# Reading a Charged, Greasy Patch: An Antibody on D-Dopachrome Decarboxylase

The surface this binder covers is a set of helical stretches and the loop that follows them on D-dopachrome decarboxylase from the lancelet *Branchiostoma floridae*, a relative of the cytokine MIF. The binder is an antibody Fv, a VH domain paired with a VL domain.

Target sequence: MKWNSFPMSLWHVGRSLSLAGVLQCRPFSICKPARMPIVHIKTNLTQDQISDDFIKDTVKMVSGQVGKAESRVVVHVDAGQRMYLAGFDPFLLFEISDIGTLEQEADREKYTKAFFDFRVSQKLPVKYERIEVVFHRLPANEVGQKGTLRSNIVI

Starting binder: VH: EVKLEESGGGLVQAGGSMKLSCVASGFTFGFISDNWVRQSPEKGLEWVAEIKDKYSRYATHYAESVKGRFSISRDDSRSTVYLQMNNLRAEDTGIYYCTRTFIKGLEYYSYWGQGTSVTVSS VL: DIVLTQSPASLAVSPGQRATISCRPSESLDNYGYILFNWFQQKPGQPPKLLIYAESNRASGVPARFTGSGSGTDFSLNIHPMEEDDIAMYFCQQDTTLPITFGGGTKLEIK

Predicted starting complex, target first:
């Protein structure tokens, strides 16, 4: 669909495409459906070291990277965890789960760099070699939302 | 390449107020921190204030010596960073630099303007 | 606050020789993760210019004769071979934790 390449005033609202060969573009089903990333942060840093501001900043960073609205980004932090990697020094694990935005290796590499830069910008006391990023690519038929599977929801 | 140009310095009496401006040009990417750093013979280089970009919700931080008296802000539409200085003291005298630092791909960038002179007379 | 003790305060070096500037933080920086320990050059009438970031990485356009090294509690800037264009003030900086702090500076001159 090409209506993002035109001013909306050049096209009637409600133009839609259907499988019956009628060119229709439903208002809610634009060509780039939104997806909901879940960011799970696991760390042996204490709760006092992981502020609410850090959580809000994570939402903005991930929203900007994957191109989804901030209201769709979920951040879950498990601070104060027992974690071991050649000792108990600070360790930071980012796990990002999403539908459709994690499929390309080039994108995952870009996101990895962003998470590492983010940790530096936030001045977290974790050495760069003690940070890991894990990507969970989710098919829409494995995510439940609005009482059904995400694959059944036209967005 | 980032270029920064400060303005607004000059002579001011102790207890007075002054507003510095810094116009930024050139492209910037990554996580941005804009700062004011001052330089004097007595104290050398001294960090004054920080304002972060929109990805850190424009968070601000201040050196203890200026907290409550100085306010940093930015106007993205004018590509300008400001430092409002109130209740100025003789020890605030110095050259004030606007700096932009950012992180991209674990590379660190630090750009400095030419500075603007602030003299606080007693 | 992390105090950076820079030495010597003044250094005179013959062209072609090695200049070494030391900077010691008041506490180990190893516990702060990614260590943004930086070196700046300031020529007369100019602002500071970034030379070295994150301990040992040269900023873009900085000649290979500038090298940074160190760990935790002891950092150094090496200039070899020394050139007349290198006459300047040199400052270390930590940008690892707030407040950002600087060393007192080293004046580098031709011997």
């Amino acid at each position: 669909m090409k209506w993002n390449s035109f001013p909306m005033s050049l096209w009637h609202v409600g133009r839609s495409l259907s499988l019956a060969g009628v060119l229709q573009c439903r208002p809610f089903s634009i060509c780039k459906p939104a997806r909901m990333p879940i960011v799970h942060i696991k760390t042996n840093l204490t709760q006092d070291q992981i502020s609410d501001d850090f959580i809000k900043d994570t939402v903005k960073m991930v929203s900007g990277q994957v191109g989804k609205a901030e209201s769709r980004v979920v951040v879950h932090v498990d601070a104060g965890q027992r974690m071991y990697l050649a000792g108990f020094d600070p360790f930071l694990l980012f796990e990002i789960s999403d539908i459709g935005t994690l499929e390309q290796e080039a994108d995952r590499e870009k996101y990895t760099k962003a998470f590492f830069d983010f940790r530096v910008s936030q001045k977290l006391p974790v050495k760069y070699e003690r940070i890991e990023v894990v990507f969970h690519r989710l098919p829409a038929n494995e995510v439940g939302q609005k009482g059904t599977l995400r694959s059944n929801i036209v967005i | 390449e980032v270029k920064l140009e400060e303005s607004g310095g000059g002579l001011v009496q102790a207890g007075g107020s002054m507003k510095l401006s810094c116009v930024a040009s050139g492209f910037t990417f990554g996580f941005i921190s804009d700062n004011w750093v001052r330089q004097s013979p007595e104290k050398g280089l001294e960090w004054v204030a920080e304002i972060k970009d929109k990805y850190s919700r424009y968070a601000t931080h201040y050196a203890e010596s200026v907290k409550g008296r100085f306010s940093i802000s930015r106007d993205d539409s004018r590509s300008t960073v400001y430092l409002q200085m109130n209740n100025l003291r003789a020890e605030d005298t110095g050259i004030y630099y606007c700096t932009r630092t950012f992180i991209k791909g674990l590379e660190y960038y630090s750009y400095w303007g030419q500075g603007t002179s602030v003299t606080v007379s007693s | 606050d992390i105090v950076l003790t820079q030495s010597p305060a003044s250094l005179a070096v013959s062209p072609g020789q090695r200049a070494t500037i030391s900077c010691r933080p008041s506490e180990s920086l190893d516990n702060y993760g990614y260590i943004l320990f930086n070196w700046f050059q300031q020529k007369p009438g100019q602002p500071p210019k970034l030379l070295i970031y994150a301990e040992s990485n040269r900023a873009s356009g900085v000649p290979a004769r500038f090298t940074g090294s160190g760990s935790g509690t002891d950092f150094s800037l090496n200039i070899h071979p020394m050139e007349e264009d290198d006459i300047a003030m040199y400052f270390c900086q930590q940008d690892t934790t707030l407040p950002i702090t600087f060393g007192g500076g080293t004046k580098l001159e031709i011997k």

Residues are numbered sequentially along each chain, not by an antibody scheme. On the target, the helical part of the patch includes D53, K56, D57, K60 and M61, then K113 through Q122; the loop runs from K123 to Y128. Acids, lysines and hydrophobic side chains sit close together here.

Both the structures and the effects described below are computed, with each change judged at the modelled interface; nothing was measured. The starting binder has no confidently predicted placement on the target, so its contacts can't be read. It is the first parent, and each step is compared with the parent of the moment.

## CDR-L1 and CDR-H2

Step 1. Under VL Y32→V, the interface with the target is predicted to become weaker. Y32 sits in CDR-L1, and the change swaps an aromatic ring with a hydroxyl for a small aliphatic side chain. Neither version has a reliable modelled placement, so no contact explains the result. The parent stays.

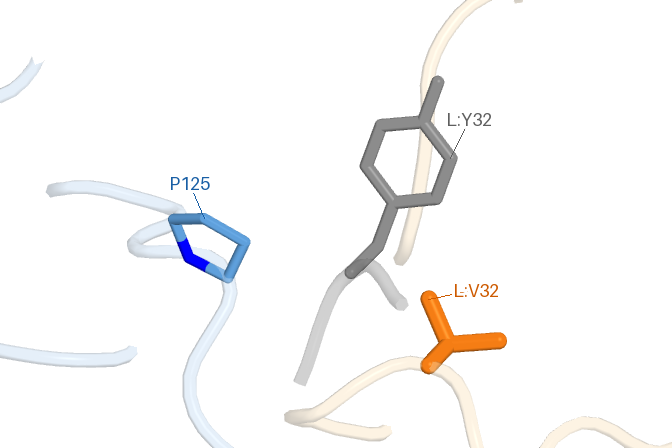
VL Y32→V near the target's P125, with the old side chain in gray, the new one in orange and the target in blue. Here and below, any dashes link polar atoms that lie close in one sampled model; the description keeps to bonds found in a majority of the models.

Step 2. Introducing VH S56→N into the binder decreases its predicted affinity for the target. S56 is in CDR-H2, and asparagine is also polar but larger. The extra size may be unwelcome, though the models are too uncertain to show it. The starting binder remains the parent.

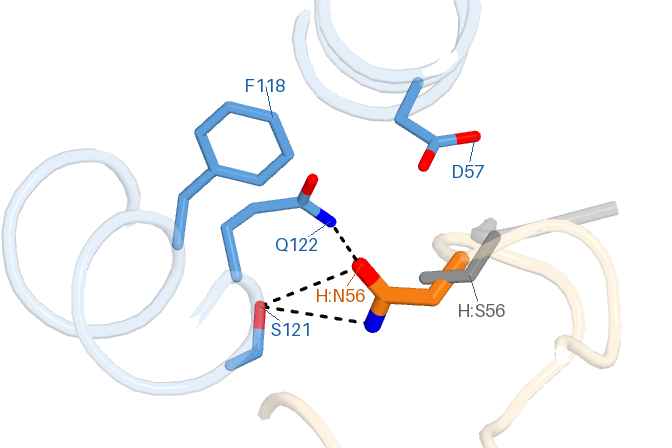
VH S56→N, shown with the target's D57, F118, S121 and Q122.

Step 3. Binding of the target after VH Y55→F is predicted to deteriorate. This change, next door in CDR-H2, removes only the tyrosine's hydroxyl and keeps the ring. That suggests the polar group matters, but without a trustworthy pose its partner can't be named. The parent is still the starting binder.

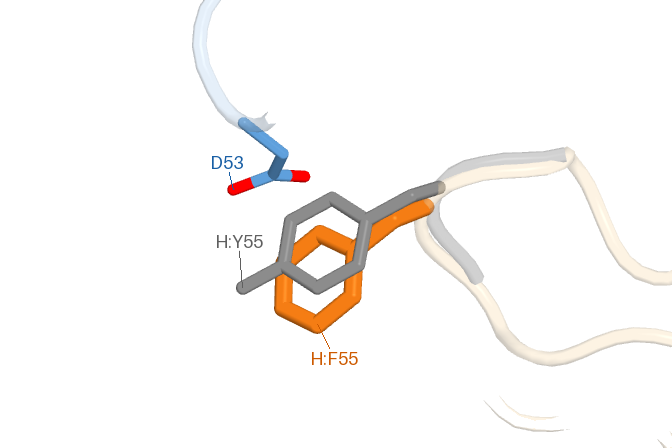
VH Y55→F beside the target's D53, with the old binder laid onto the new pose.

## CDR-H3 and CDR-L1, then the heavy chain's first two loops

Step 4. VH G105→M + VL Y34→L + VL I35→Q: the predicted effect is favorable for binding. Now the contacts can be read. M105, in CDR-H3, packs against the target's K113, while its backbone hydrogen-bonds to D117. In CDR-L1, L34 rests on R119 and V120, and Q35 has no steady contact. Methionine offers a hydrophobic side chain where glycine has none, which may help, but the three changes arrive together and can't be ranked. This variant becomes the parent.

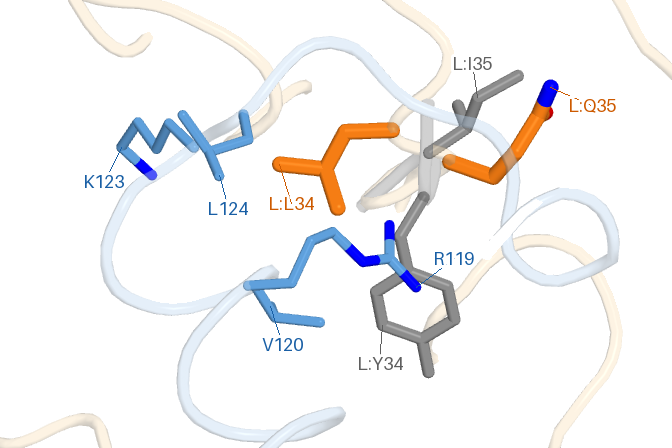
VL Y34→L and I35→Q, with the target's R119, V120, K123 and L124.

Step 5. Versus the parent, the VH F31→W + Y55→W + S56→D variant is probably a much weaker binder, by prediction. In the parent, F31 of CDR-H1 packs against the target's M61, D117, F118 and S121, while Y55 and S56 make only slight contact, both with D57, Y55 also with K60 and S56 with Q122. The variant has no dependable pose. Tryptophan's larger size may not suit these positions, but the blame can't be divided. The parent from step 4 stays.

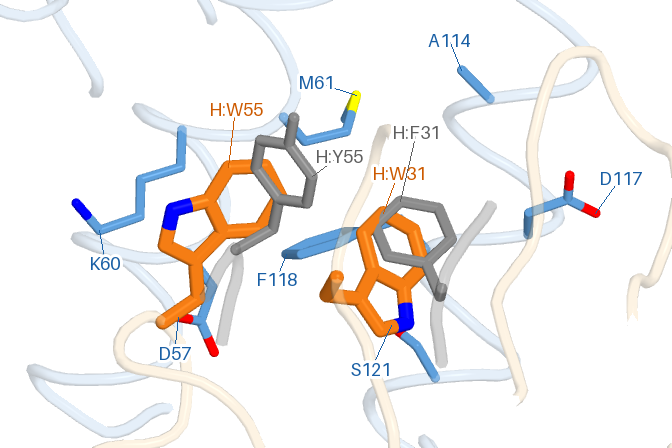
VH F31→W and Y55→W, near the target's D57, K60, M61, A114, D117, F118 and S121.

Step 6. Versus the parent, VH K54→T + R57→K is predicted to bind far worse. Both residues are in CDR-H2. K54 only grazes the target's K60, but R57 packs on D53, K56 and K60 and forms salt bridges with D53 and D57. Lysine keeps the positive charge, so charge alone may not replace arginine's larger charged group. The new placement is unclear, and K54→T may contribute too. The parent is unchanged.

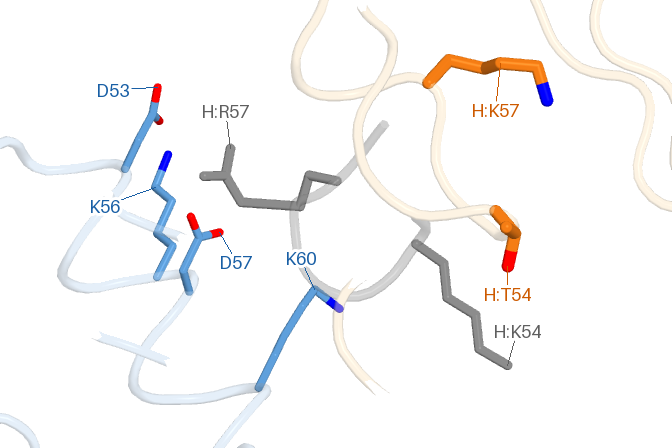
VH R57→K and K54→T by the target's D53, K56, D57 and K60, with the variant laid onto the earlier pose.

## R57, L106 and the light-chain loops

Step 7. Under VH R57→Q + L106→F + VL D95→E, the interface with the target is predicted to become much weaker. Glutamine gives up the charge that R57 offers to the target's D53 and D57. In the parent, L106 of CDR-H3 packs on F116 and hydrogen-bonds to D117 through its backbone. D95 of CDR-L3 pairs with K123 by a salt bridge and a backbone hydrogen bond. The variant can't be placed with confidence, and no single change can be held responsible. The parent carries on.

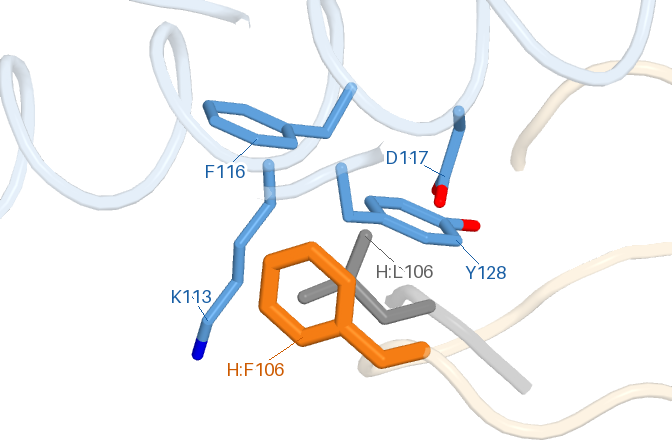
VH L106→F, with the target's K113, F116, D117 and Y128.

Step 8. Introducing VL G33→L into the binder sharply decreases its predicted affinity for the target. This change stands alone. G33, in CDR-L1, joins its backbone to that of the target's K127 by a hydrogen bond. Leucine adds a side chain where there was none, and its bulk probably disturbs this close approach. The variant's own pose is uncertain. The parent holds.

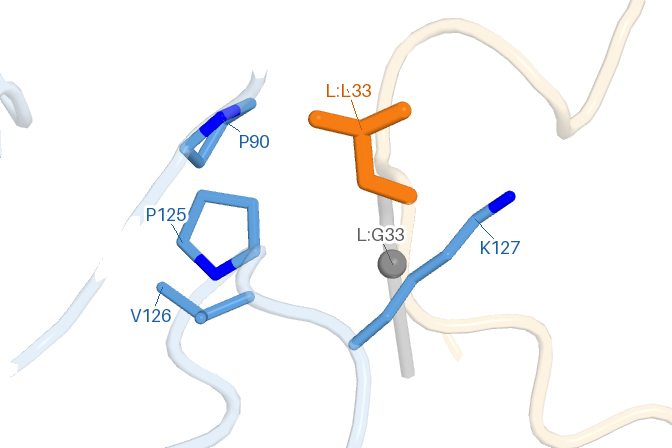
VL G33→L near the target's P90, P125, V126 and K127.

Step 9. Binding of the target after VH R57→K + L106→R + VL L36→F is predicted to deteriorate greatly. R57 again loses its place beside the target's acids to lysine. L106, set against F116, gives way to a charged side chain, a likely mismatch in polarity. L36, in CDR-L1, packs on V120 in the parent, and phenylalanine is bulkier. With three changes and no clear new pose, their shares stay unknown. The parent is kept.

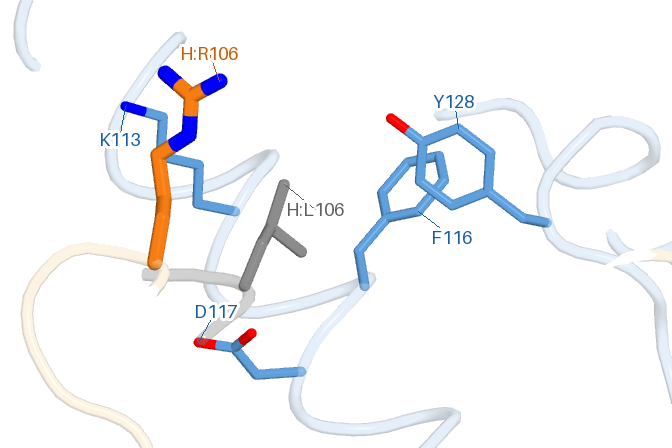
VH L106→R with the target's K113, F116, D117 and Y128, the variant laid onto the earlier pose.

Step 10. VH Y55→R + R57→H + M105→H: the predicted effect is strongly unfavorable for binding. Y55 only brushes the target's D57 and K60, whereas R57 is anchored to D53 and D57, and M105 packs on K113. Histidine is mostly uncharged at neutral pH, so it is probably a poorer partner for the two acids. The contacts after the change can't be read, and the effects can't be separated. The parent stays in place.

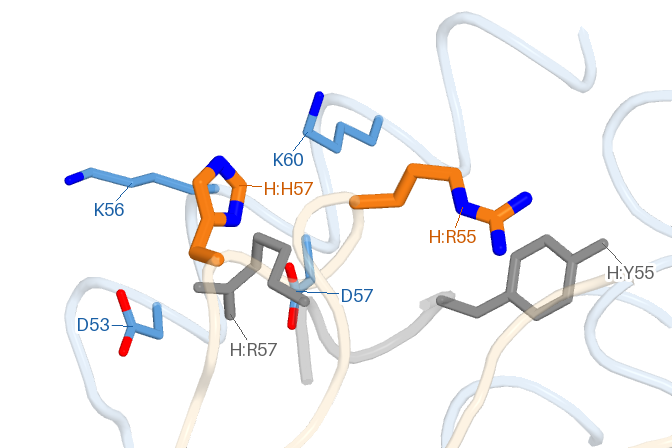
VH R57→H and Y55→R, with the target's D53, K56, D57 and K60.

Step 11. Versus the parent, the VH S56→K + L106→K variant is probably a far weaker binder, by prediction. S56 lies lightly against the target's D57 and Q122; L106 packs on F116. Lysine puts a charge where L106 offers a hydrophobic surface, which may cost that packing. No reliable pose shows where either new side chain goes. The next step still starts from the step 4 parent.

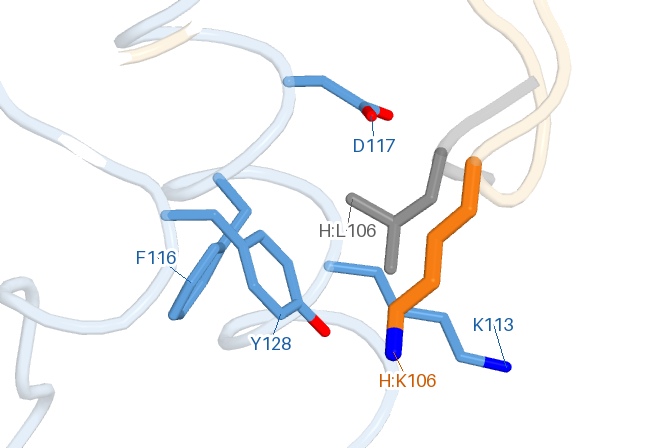
VH L106→K with the target's K113, F116, D117 and Y128, the variant laid onto the earlier pose.

## CDR-H1 and CDR-H3, with CDR-L3

Step 12. Versus the parent, VH F29→S is predicted to bind better. F29 is in CDR-H1 but has no steady contact with the target, and neither does S29. The change replaces a large aromatic side chain with a small polar one, away from the direct contacts. Those contacts don't explain the gain. S29 is carried forward in the new parent.

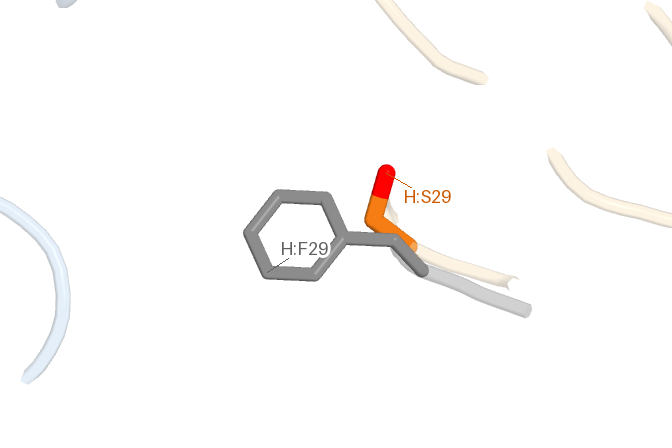
VH F29→S, where no target residue is close enough to be drawn.

Step 13. Under VH R57→M + VL L36→F, the interface with the target is predicted to become much weaker. Methionine is long but uncharged, so it can't keep R57's salt bridges to the target's D53 and D57. L36 again loses its place on V120 to a larger aromatic. The modelled placement is no longer dependable, and the pair can't be untangled. The step 12 variant remains the parent.

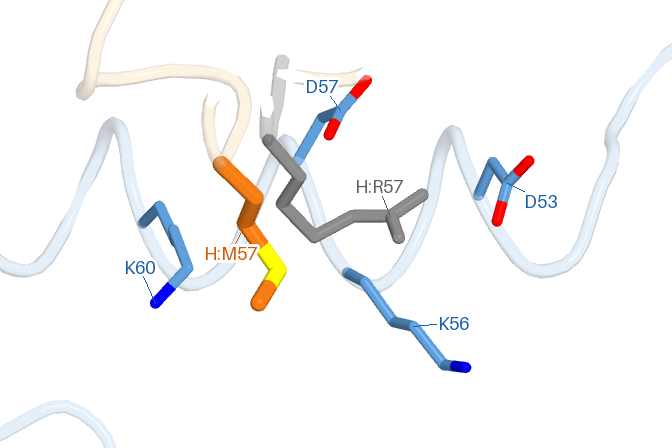
VH R57→M, with the target's D53, K56, D57 and K60.

Step 14. Introducing VH F102→I + VL L98→Y into the binder increases its predicted affinity for the target. F102, in CDR-H3, has no steady target contact before or after. In CDR-L3, Y98 packs on the target's K123, as L98 did. Elsewhere, the unchanged L34 of VL gains packing on R119. Tyrosine's ring may suit the lysine, but the contacts don't settle which change helps. Both go into the new parent.

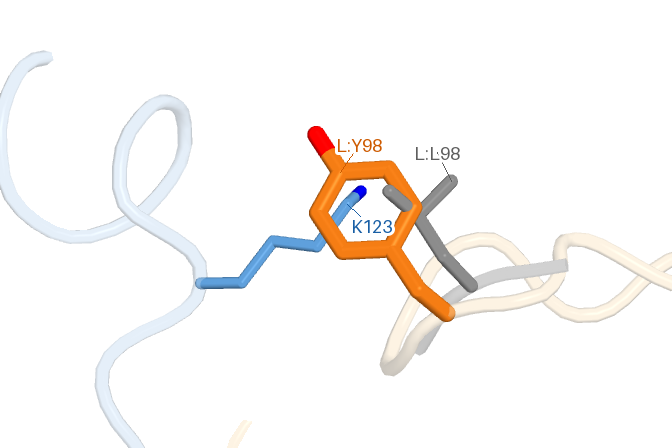
VL L98→Y at the target's K123.

## The hydrophobic contacts and the lysines

Step 15. Binding of the target after VH F31→L + I103→M + VL L34→F is predicted to deteriorate greatly. All three stay hydrophobic, yet each touches less. L31 loses the target's M61 but keeps D117, F118 and S121. M103, in CDR-H3, keeps D117 and V120 but loses S121. F34 keeps R119 and V120 but loses K123. The altered side-chain sizes probably fit this surface less well, though the changes aren't separated. The parent stands.

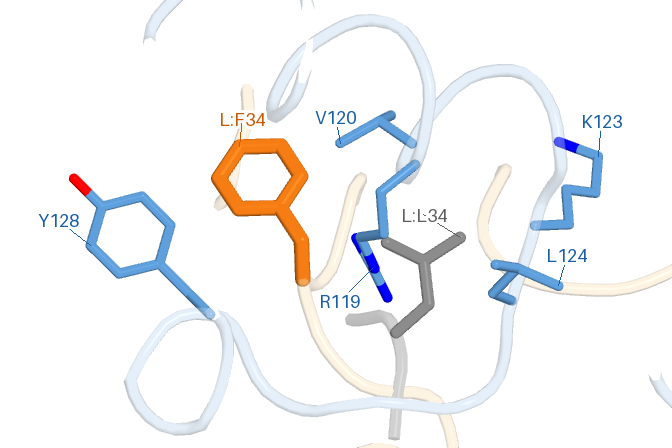
VL L34→F, with the target's R119, V120, K123, L124 and Y128.

Step 16. VH M105→A + VL Y98→L: the predicted effect is unfavorable for binding. A105 keeps the backbone hydrogen bond to the target's D117 but loses the packing on K113, as expected for a much smaller side chain. L98 no longer holds K123 steadily. In return, Y55 packs on K60 and S56 hydrogen-bonds to Q122, but these gains don't appear to compensate. The parent from step 14 continues.

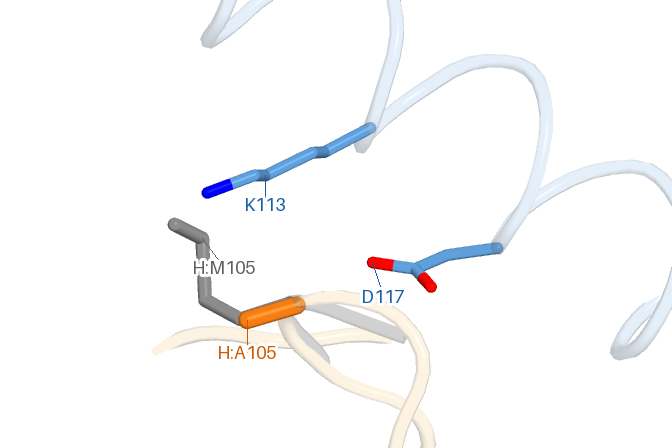
VH M105→A, with the target's K113 and D117.

Step 17. Versus the parent, the VH Y55→D + K104→V + VL Y98→Q variant is probably a far weaker binder, by prediction. D55 gains a salt bridge with the target's K60 and a backbone hydrogen bond to K56, but it also comes near E70, whose like charge may repel it. K104's faint contact with D117 gives way to equally faint ones with M61 and Q65. Q98 only skims K123, where Y98 packs. The whole pose shifts, so no single contact accounts for the loss.

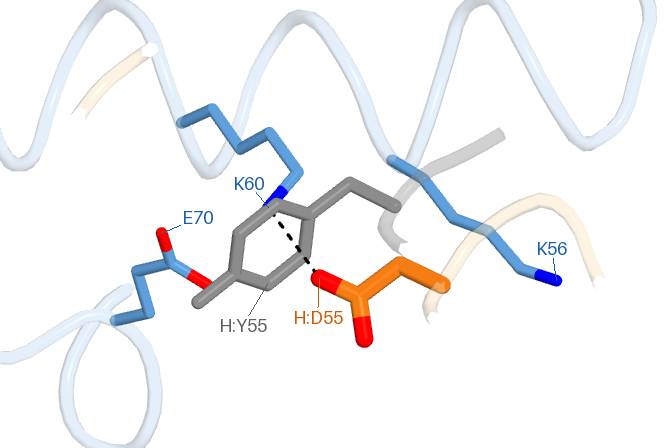
VH Y55→D, with the target's K56, K60 and E70, the old binder laid onto the new pose.

The overall best is therefore the step 14 variant, predicted to be far better than the starting binder. It carries VH F29→S + F102→I + G105→M and VL Y34→L + I35→Q + L98→Y. Its modelled interface deserves moderate confidence.

Best design: VH: EVKLEESGGGLVQAGGSMKLSCVASGFTSGFISDNWVRQSPEKGLEWVAEIKDKYSRYATHYAESVKGRFSISRDDSRSTVYLQMNNLRAEDTGIYYCTRTIIKMLEYYSYWGQGTSVTVSS VL: DIVLTQSPASLAVSPGQRATISCRPSESLDNYGLQLFNWFQQKPGQPPKLLIYAESNRASGVPARFTGSGSGTDFSLNIHPMEEDDIAMYFCQQDTTYPITFGGGTKLEIK

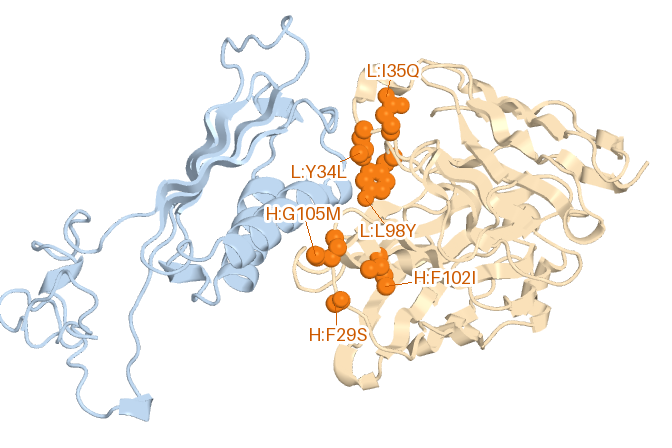
The whole final complex, with the target in pale blue, the binder in pale orange and the side chains that differ from the start as orange spheres.

## What this target wants from a binder

The predictions favor an arginine at VH 57, facing the target's D53 and D57. Lysine, glutamine, histidine and methionine all accompany large losses there, though always alongside other changes. Near K123 and K127, they favor acids on the light chain: D95 and D30 form salt bridges with these lysines in the final model. D95 was changed only in company, and D30 never was.

Between these charged contacts, the predictions favor well-sized hydrophobic side chains: F31, I103, M105 and L106 on VH, L34 and L36 on VL. Charged replacements at L106 look risky, and so do larger aromatics at L34, L36 and L106, but none of these was isolated. Y98 on VL seems a reasonable cover for K123.

The clearest single-change lessons are to keep VL G33 free of a side chain and to accept serine at VH 29, even though its benefit is unexplained. VH Y55 and S56 are also best left alone: every replacement tried at either position came with a predicted loss, including one made alone at each. A new salt bridge is not enough by itself if the rest of the pose has to move.